Engineering a Nanobody Against a Rieske Domain

The site on this target, a Rieske domain-containing protein from Alphaproteobacteria, posed a problem of mixed chemistry. Exposed nonpolar side chains lay beside histidines and loop backbone, so a binder had to cover greasy surface without leaving polar groups buried and unpaired. All structures and binding outcomes described here were computed, not measured.

Target sequence: MAWHAVAKAEDVAEGTVRAASAAGIMLALYRIDGAFYATSDVCTHAFALLSDGYLDGDCIECPIHQALFHVPTGEVRSEPASVPLKTYPIRLEGDTLMVEIAED

Starting nanobody: QVQLQESGGGLVQAGGSLRLSCAASGNTSIIDRMGWYRQAPGKEREFVAGIRGGEPDYADSVKGRFTISRDNAKNTVYLQMNSLKPEDTAVYYCAAFEDPRGYFYWGQGTQVTVSS

Predicted complex (target, then binder):
């Protein structure tokens, strides 16, 4: 397990989702009510990136089939998805967001 | 690791057709999903089409005009692009997603230019 710098906090605006990457993993970064979250950027149902989707409160909507996922937990909130998103620990160090990713 | 090589881009008049190819090499048995993204000048990258287990998905802007297919024996995906519009002008990137590790692979891109 290793921590990776993925973005500056100022680049992830409140109520938005941003694409990032680390260690070959595509990540979606979120700022919701002042807290930061990270999930896989790849929708579990289709070949879509959640950073291209629509954040509504604490749920992210996949842009292709409108599957909803709860961002803090990765839980599925609507069909057609049936597999939760992978979530990643995230923390702020200074002005930099750090995400923990498993090493090979 | 996986390498992706696109081909088939070029210049075409509006209403014309192109067929893009993307050959995957390396450890291709772990690839779960493949697809195409595109990025026009000054715009963010956007999803075009994807395929998983023989099931295609398309962006609304290309439905009915583009067709994605996959030849598993050749580890190659194709994008048949018909009724092309100037708005389809972009660099088209092949992409692949690996399960279970979650790695995402991009090709280097191929330019498609549709003149009016």
């Amino acid at each position: 397990m290793a921590w990776h710098a993925v973005a500056k906090a100022e680049d992830v605006a409140e109520g938005t989702v941003r694409a990032a990457s680390a260690a070959g993993i595509m990540l979606a970064l979120y700022r919701i009510d002042g807290a930061f979250y990270a999930t896989s950027d790849v929708c579990t149902h289709a070949f879509a990136l959640l950073s291209d989707g629509y954040l509504d409160g604490d749920c992210i909507e996949c842009p292709i089939h409108q599957a909803l996922f709860h961002v803090p937990t990765g839980e599925v909130r609507s069909e057609p998805a049936s597999v939760p998103l992978k979530t990643y620990p995230i923390r702020l160090e200074g002005d930099t967001l750090m995400v923990e990713i498993a090493e090979d | 690791q996986v390498q992706l090589q696109e081909s088939g881009g070029g210049l075409v008049q509006a209403g014309g057709s192109l067929r893009l190819s993307c050959a995957a090499s390396g450890n291709t048995s772990i690839i779960d999903r493949m697809g195409w993204y595109r990025q026009a000048p000054g715009k963010e990258r956007e999803f075009v089409a994807g395929i998983r287990g023989g099931e295609p998905d398309y962006a609304d802007s290309v439905k009915g005009r583009f067709t994605i297919s996959r030849d598993n024996a050749k580890n190659t995906v194709y994008l048949q692009m018909n009724s092309l519009k100037p708005e389809d002008t972009a660099v088209y990137y092949c992409a692949a997603f690996e399960d279970p590790r979650g790695y995402f692979y991009w090709g280097q891109g191929t330019q498609v230019t549709v003149s009016s």

Residues are numbered sequentially along each chain, not by an antibody convention. Mutations always refer to the binder. Each candidate was made from, and compared with, the best design up to that point, called the working design.

1. The prediction for D57E/R101G was a loss of binding. In CDR2, D57 had rested against target I64 and hydrogen-bonded to target H65, while R101 in CDR3 had formed a salt bridge with target D104. Glutamate lengthened the first side chain and glycine removed the second. No reliable pose emerged, and the two effects could not be separated.

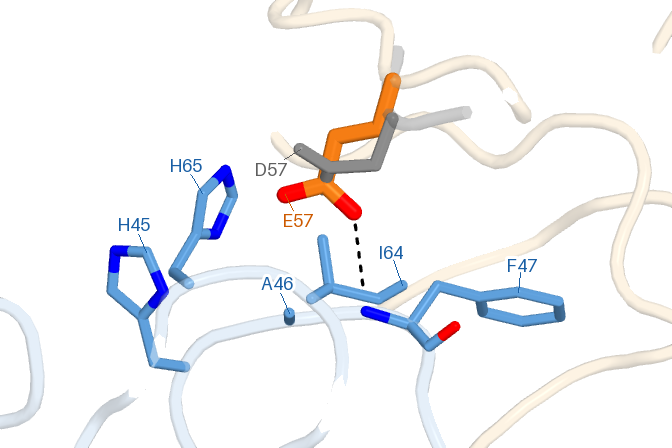
D57E near target I64 and H65, with the old side chain gray, the new one orange and target residues blue. Only one of the repeated predictions is pictured each time, with dashes for its possible hydrogen bonds; a bond that most other predictions lack is treated as absent in the text.

2. F97M was predicted to preserve affinity. Methionine kept this CDR3 position's contacts with target V42 and F47 and added A48, although binder F104 lost its hydrogen bond to target G24 and its contact with target F47. A flexible nonpolar chain apparently could substitute for the ring, but without net benefit, so F97 stayed.

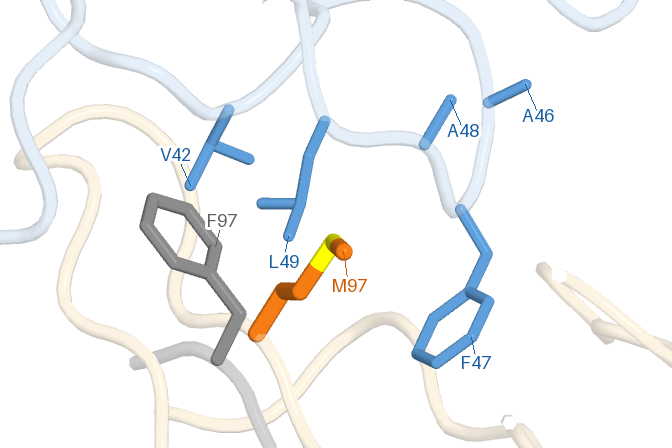
F97M beside target V42, F47 and A48.

3. For G35R/A96V, the computed result was much weaker binding. G35 in CDR1 and A96 in CDR3 had only grazed target F47, and the candidate had no dependable pose. Larger residues may have crowded that ring or disturbed the nanobody's own packing.

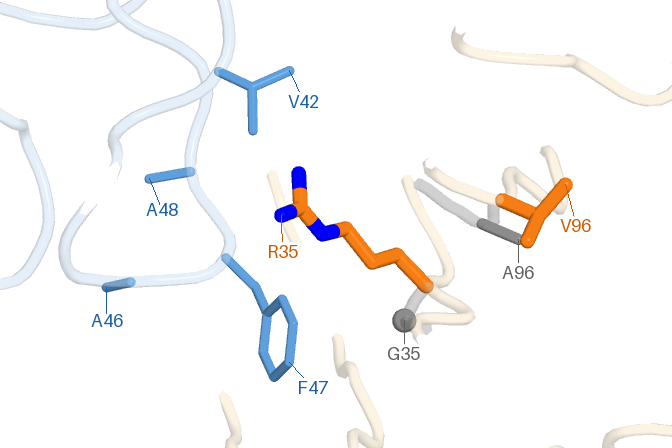
G35R/A96V near target V42, A46, F47 and A48.

4. The binder bearing R52G was expected to engage the target about as tightly as the working design. Glycine gave up a hydrogen bond from CDR2 to the backbone of target T44. Elsewhere, binder F97 gained target A48 and L49 while binder F104 lost target V42 and F47. The arginine seemed dispensable in this setting, but was retained.

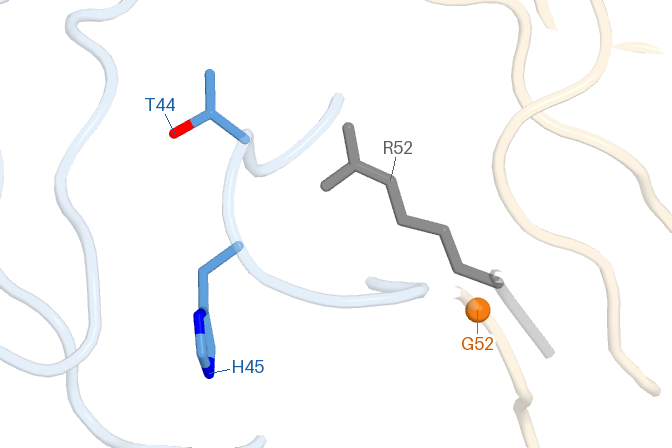
R52G beside target T44 and H45.

5. With A95I/F104Y, the binder was predicted to bind less avidly. In CDR3, A95 had touched target F47, and F104 had covered target M26, V42 and F47 while bonding backbone to backbone with target G24. No pose could be assigned with confidence. Either isoleucine's bulk or tyrosine's hydroxyl could have upset this nonpolar cluster.

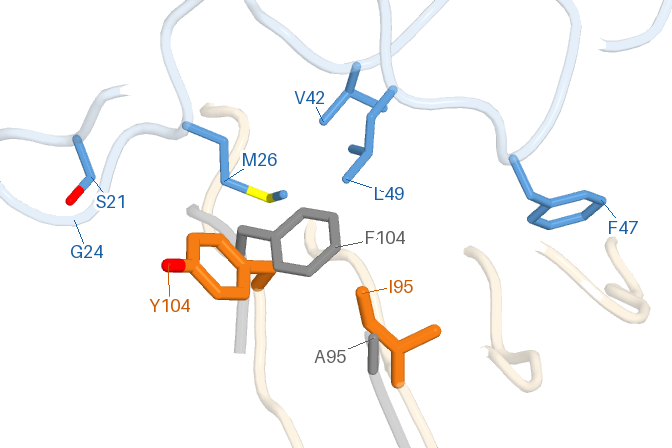
A95I/F104Y near target M26, V42, F47 and L49.

6. Next came F97L, which left predicted binding about the same. Leucine lay against target V42 and F47 just as phenylalanine had. Binder Y37 gained a hydrogen bond to the target F47 backbone, and binder D57 lost contact with target I64. Aromaticity again appeared unnecessary at position 97, and the working design stood.

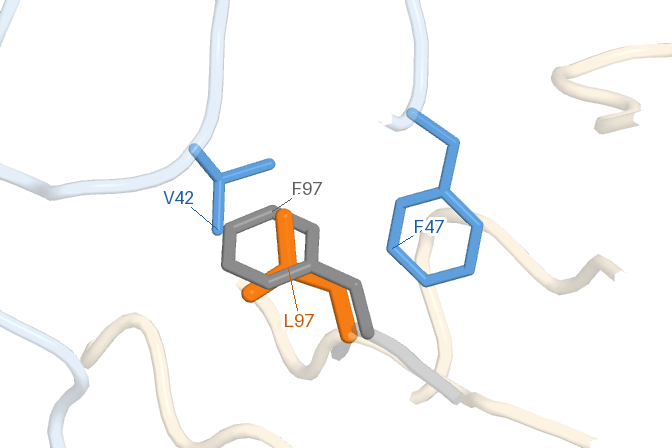
F97L beside target V42 and F47.

7. The prediction for F104W was a gain in binding. Tryptophan kept the backbone bond to target G24 and the contacts with target M26, V42 and F47, and extended to L49. Binder R33 also picked up target A46, and binder Y37 target F47. The larger ring probably covered the hydrophobic patch more completely. F104W entered the working design.

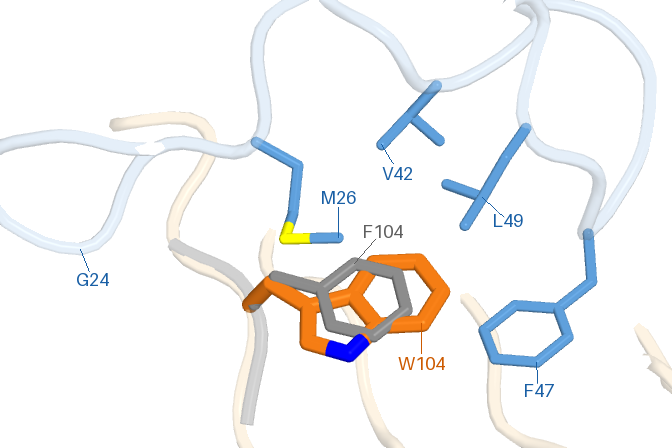
F104W among target G24, M26, V42, F47 and L49.

8. G35Y/Y103K was predicted to reduce affinity sharply. The ring of Y103 in CDR3 had lain against target G24 and I25, and G35 had barely reached target F47. The candidate yielded no reliable pose. Loss of a flat packing surface at 103, added bulk at 35, or both could have been responsible.

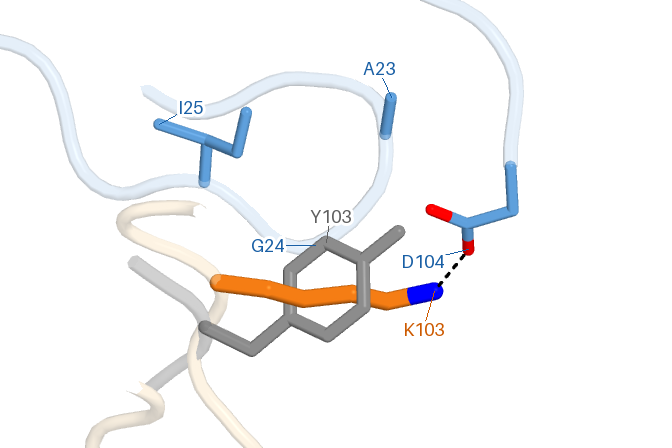
Y103K near target A23, G24, I25 and D104.

9. For F97K, the computed result was much weaker binding. F97 had been packed against target V42, and with lysine no credible pose was found. Since methionine and leucine had been tolerated, the likely cause was the cost of stripping water from a charged group on a nonpolar surface.

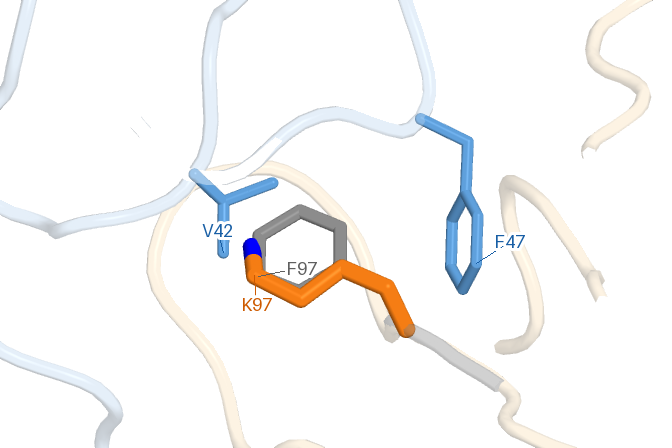
F97K laid onto the working design's pose, near target V42 and F47.

10. The binder bearing F97Y/R101G was expected to hold the target about as tightly as the working design. Tyrosine maintained the contact with target V42. R101 by now only brushed target I25 and D104, so glycine had little to give up. This cast some suspicion on D57E in candidate 1, although R101 had still made its salt bridge then. Neither mutation was kept.

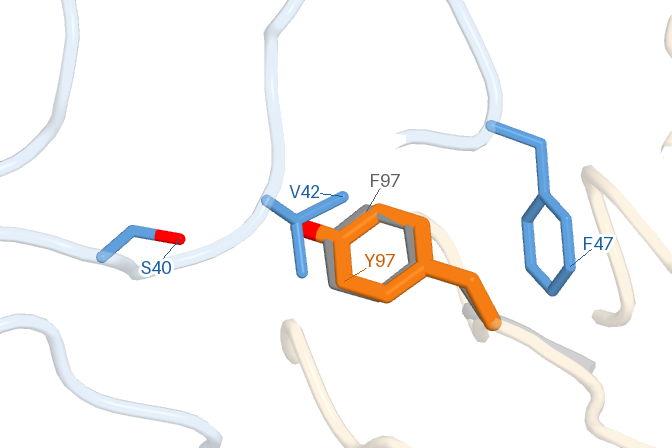
F97Y beside target S40, V42 and F47.

11. With R101K, the binder was predicted to bind much as before. Lysine formed a salt bridge with target D104, which arginine had been only skimming. An ion pair exposed to water often yields little net energy, which may explain why the working design was not displaced.

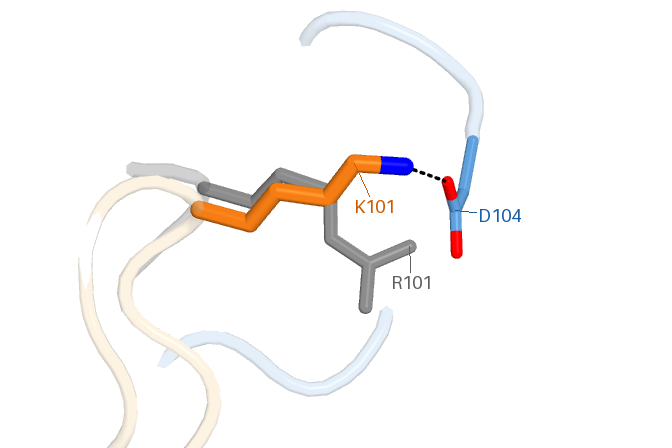
R101K beside target D104.

12. Next came R33N, which greatly strengthened predicted binding. In CDR1, R33 had hydrogen-bonded to the backbone of target C43 and A46 and leaned on A46 and F47, whereas asparagine scarcely touched target F47. Binder R52, however, now packed against target A46 and F47 and exchanged its backbone bonds to T44 and H45 for one to C43. Two arginines may have been competing for the same loop, and shortening one let the other settle. R33N was carried forward.

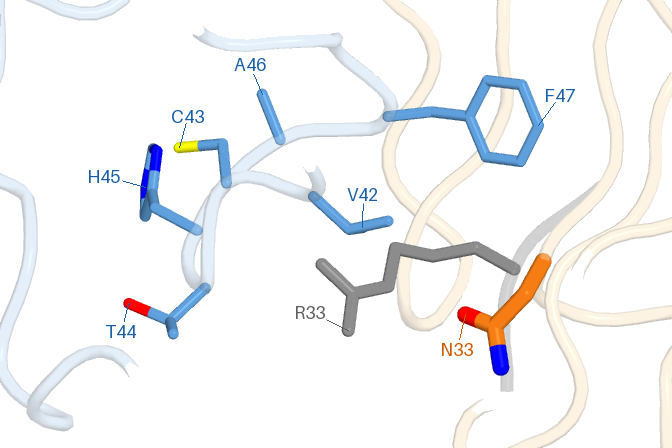
R33N beside the target loop from V42 to F47.

13. The prediction for N33M/I51L was a large loss of binding. N33 and the CDR2 residue I51 had each made only glancing contact with target F47, and no trustworthy pose remained. Methionine may have intruded on binder R52 without offering arginine's hydrogen bonds, or leucine may have shifted CDR2, but the contacts did not settle the question.

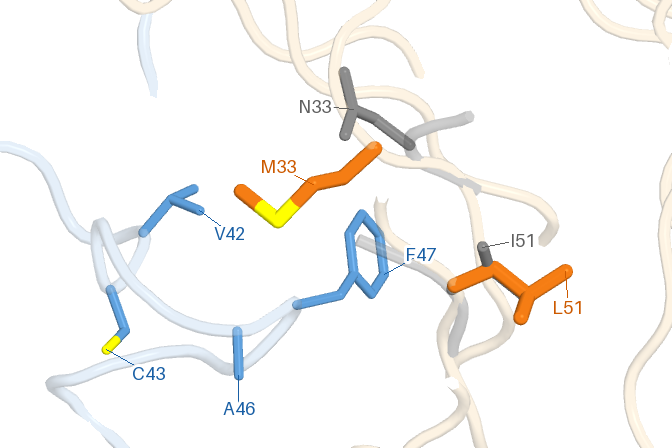
N33M/I51L near target V42, C43, A46 and F47.

14. I51M/E55T was predicted to preserve affinity. Methionine grazed target F47 as isoleucine had, and neither residue at position 55 of CDR2 touched the target consistently. Both positions appeared peripheral to recognition, and neither mutation was adopted.

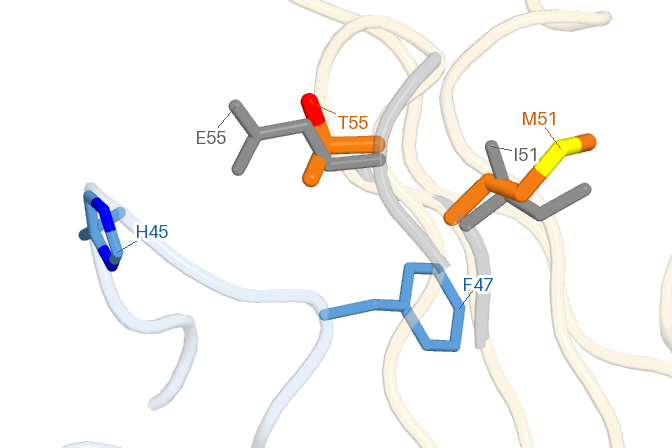
I51M/E55T near target H45 and F47.

15. For G35E/R52F, the computed result was much weaker binding, without a reliable pose. R52 had bonded to the target C43 backbone and lain along target H45, A46 and F47. Phenylalanine could not donate that bond, while glutamate put bulk and charge where G35 had skirted target F47. Either might have sufficed, since the earlier tolerance of R52G was seen with R33 still present.

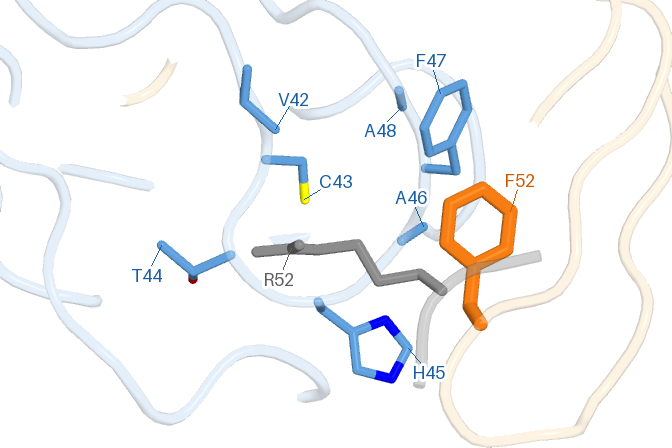
R52F laid onto the working design's pose, beside target residues V42 to A48.

16. The binder bearing G35Y/W104E was expected to engage the target far less tightly than the working design. Tyrosine again enlarged position 35 near target F47, and glutamate replaced the ring covering target M26, V42, F47 and L49 with a carboxylate poorly suited to those neighbors. No convincing pose was obtained, and neither mutation could be blamed alone.

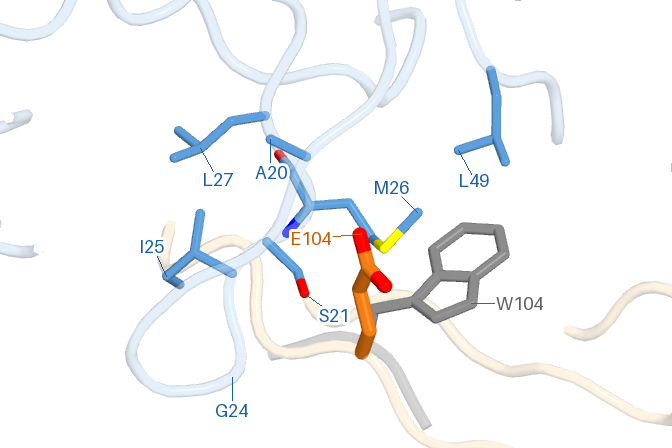
W104E laid onto the working design's pose, near target G24, M26 and L49.

17. With W104Y, the binder was predicted to bind far less avidly. Tyrosine lay against target S21, G24, I25 and M26, abandoning V42, F47, L49 and the backbone bond to G24. New hydrogen bonds from binder N33 and R52 to the target backbone did not compensate. Because phenylalanine had occupied the patch, the hydroxyl rather than ring size probably drove the displacement.

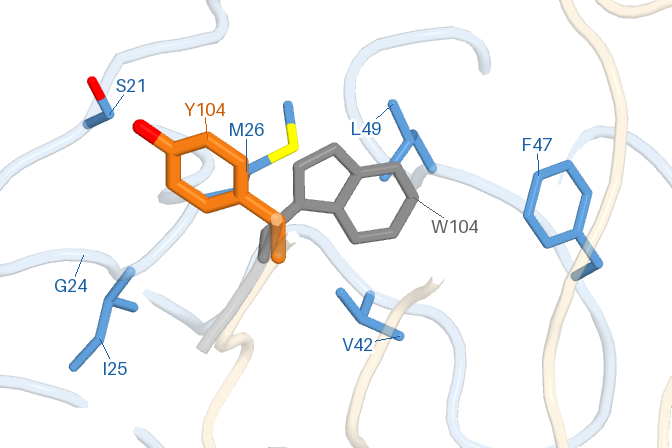
W104Y among target S21, G24, M26, V42, F47 and L49.

18. Next came R101K/G102Q, which improved predicted binding. G102 in CDR3 had barely met target G24 and I25, whereas glutamine reached target S40 and hydrogen-bonded to it. K101 only brushed target I25 and made no salt bridge. R101K alone had been neutral in an earlier background, so glutamine was the likelier contributor, although it was never tested alone. Both mutations were kept.

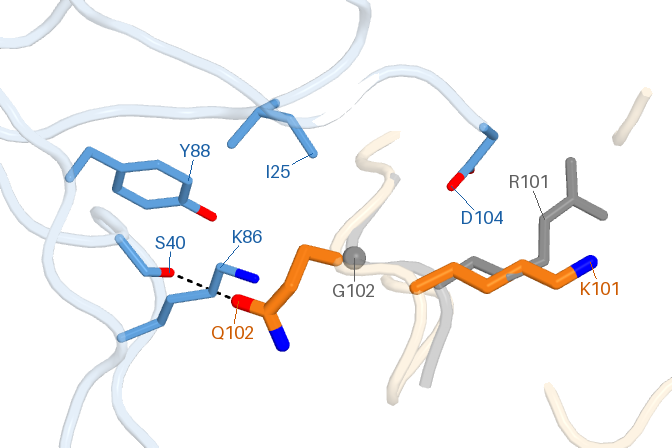
R101K/G102Q near target I25, S40 and D104.

The best design overall was candidate 18, carrying R33N/R101K/G102Q/F104W. Its interface was modelled with confidence, and its predicted binding was far stronger than that of the starting nanobody.

Final sequence: QVQLQESGGGLVQAGGSLRLSCAASGNTSIIDNMGWYRQAPGKEREFVAGIRGGEPDYADSVKGRFTISRDNAKNTVYLQMNSLKPEDTAVYYCAAFEDPKQYWYWGQGTQVTVSS

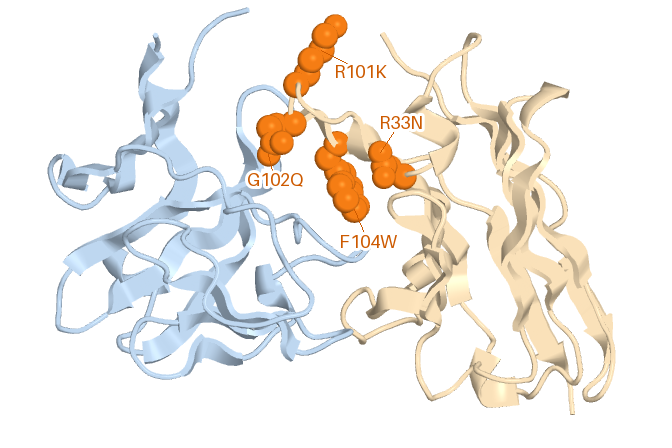
The final complex, with the target pale blue, the binder pale orange and side chains that differ from the start as orange spheres.

The predictions favored a binder that enclosed target F47 and covered the neighboring M26, V42 and L49. Tryptophan served best at binder position 104, supported by binder Y37, F47 and A95, while position 97 accepted uncharged hydrophobic or aromatic side chains. Around this core, the favored arrangement paired a short asparagine at 33 with R52 against the target loop from C43 to F47. At the rim, binder D57 bonded to target H65, Q102 to target S40, and Y103 to target D104 while packing on target G24 and I25. A salt bridge from position 101 offered no evident advantage.

The predictions argued against lysine at 97 and tyrosine at 104 and, less directly, against glutamate at 104. Glycine remained the prudent choice at 35, since every candidate that enlarged it fared much worse, although each also carried a second mutation.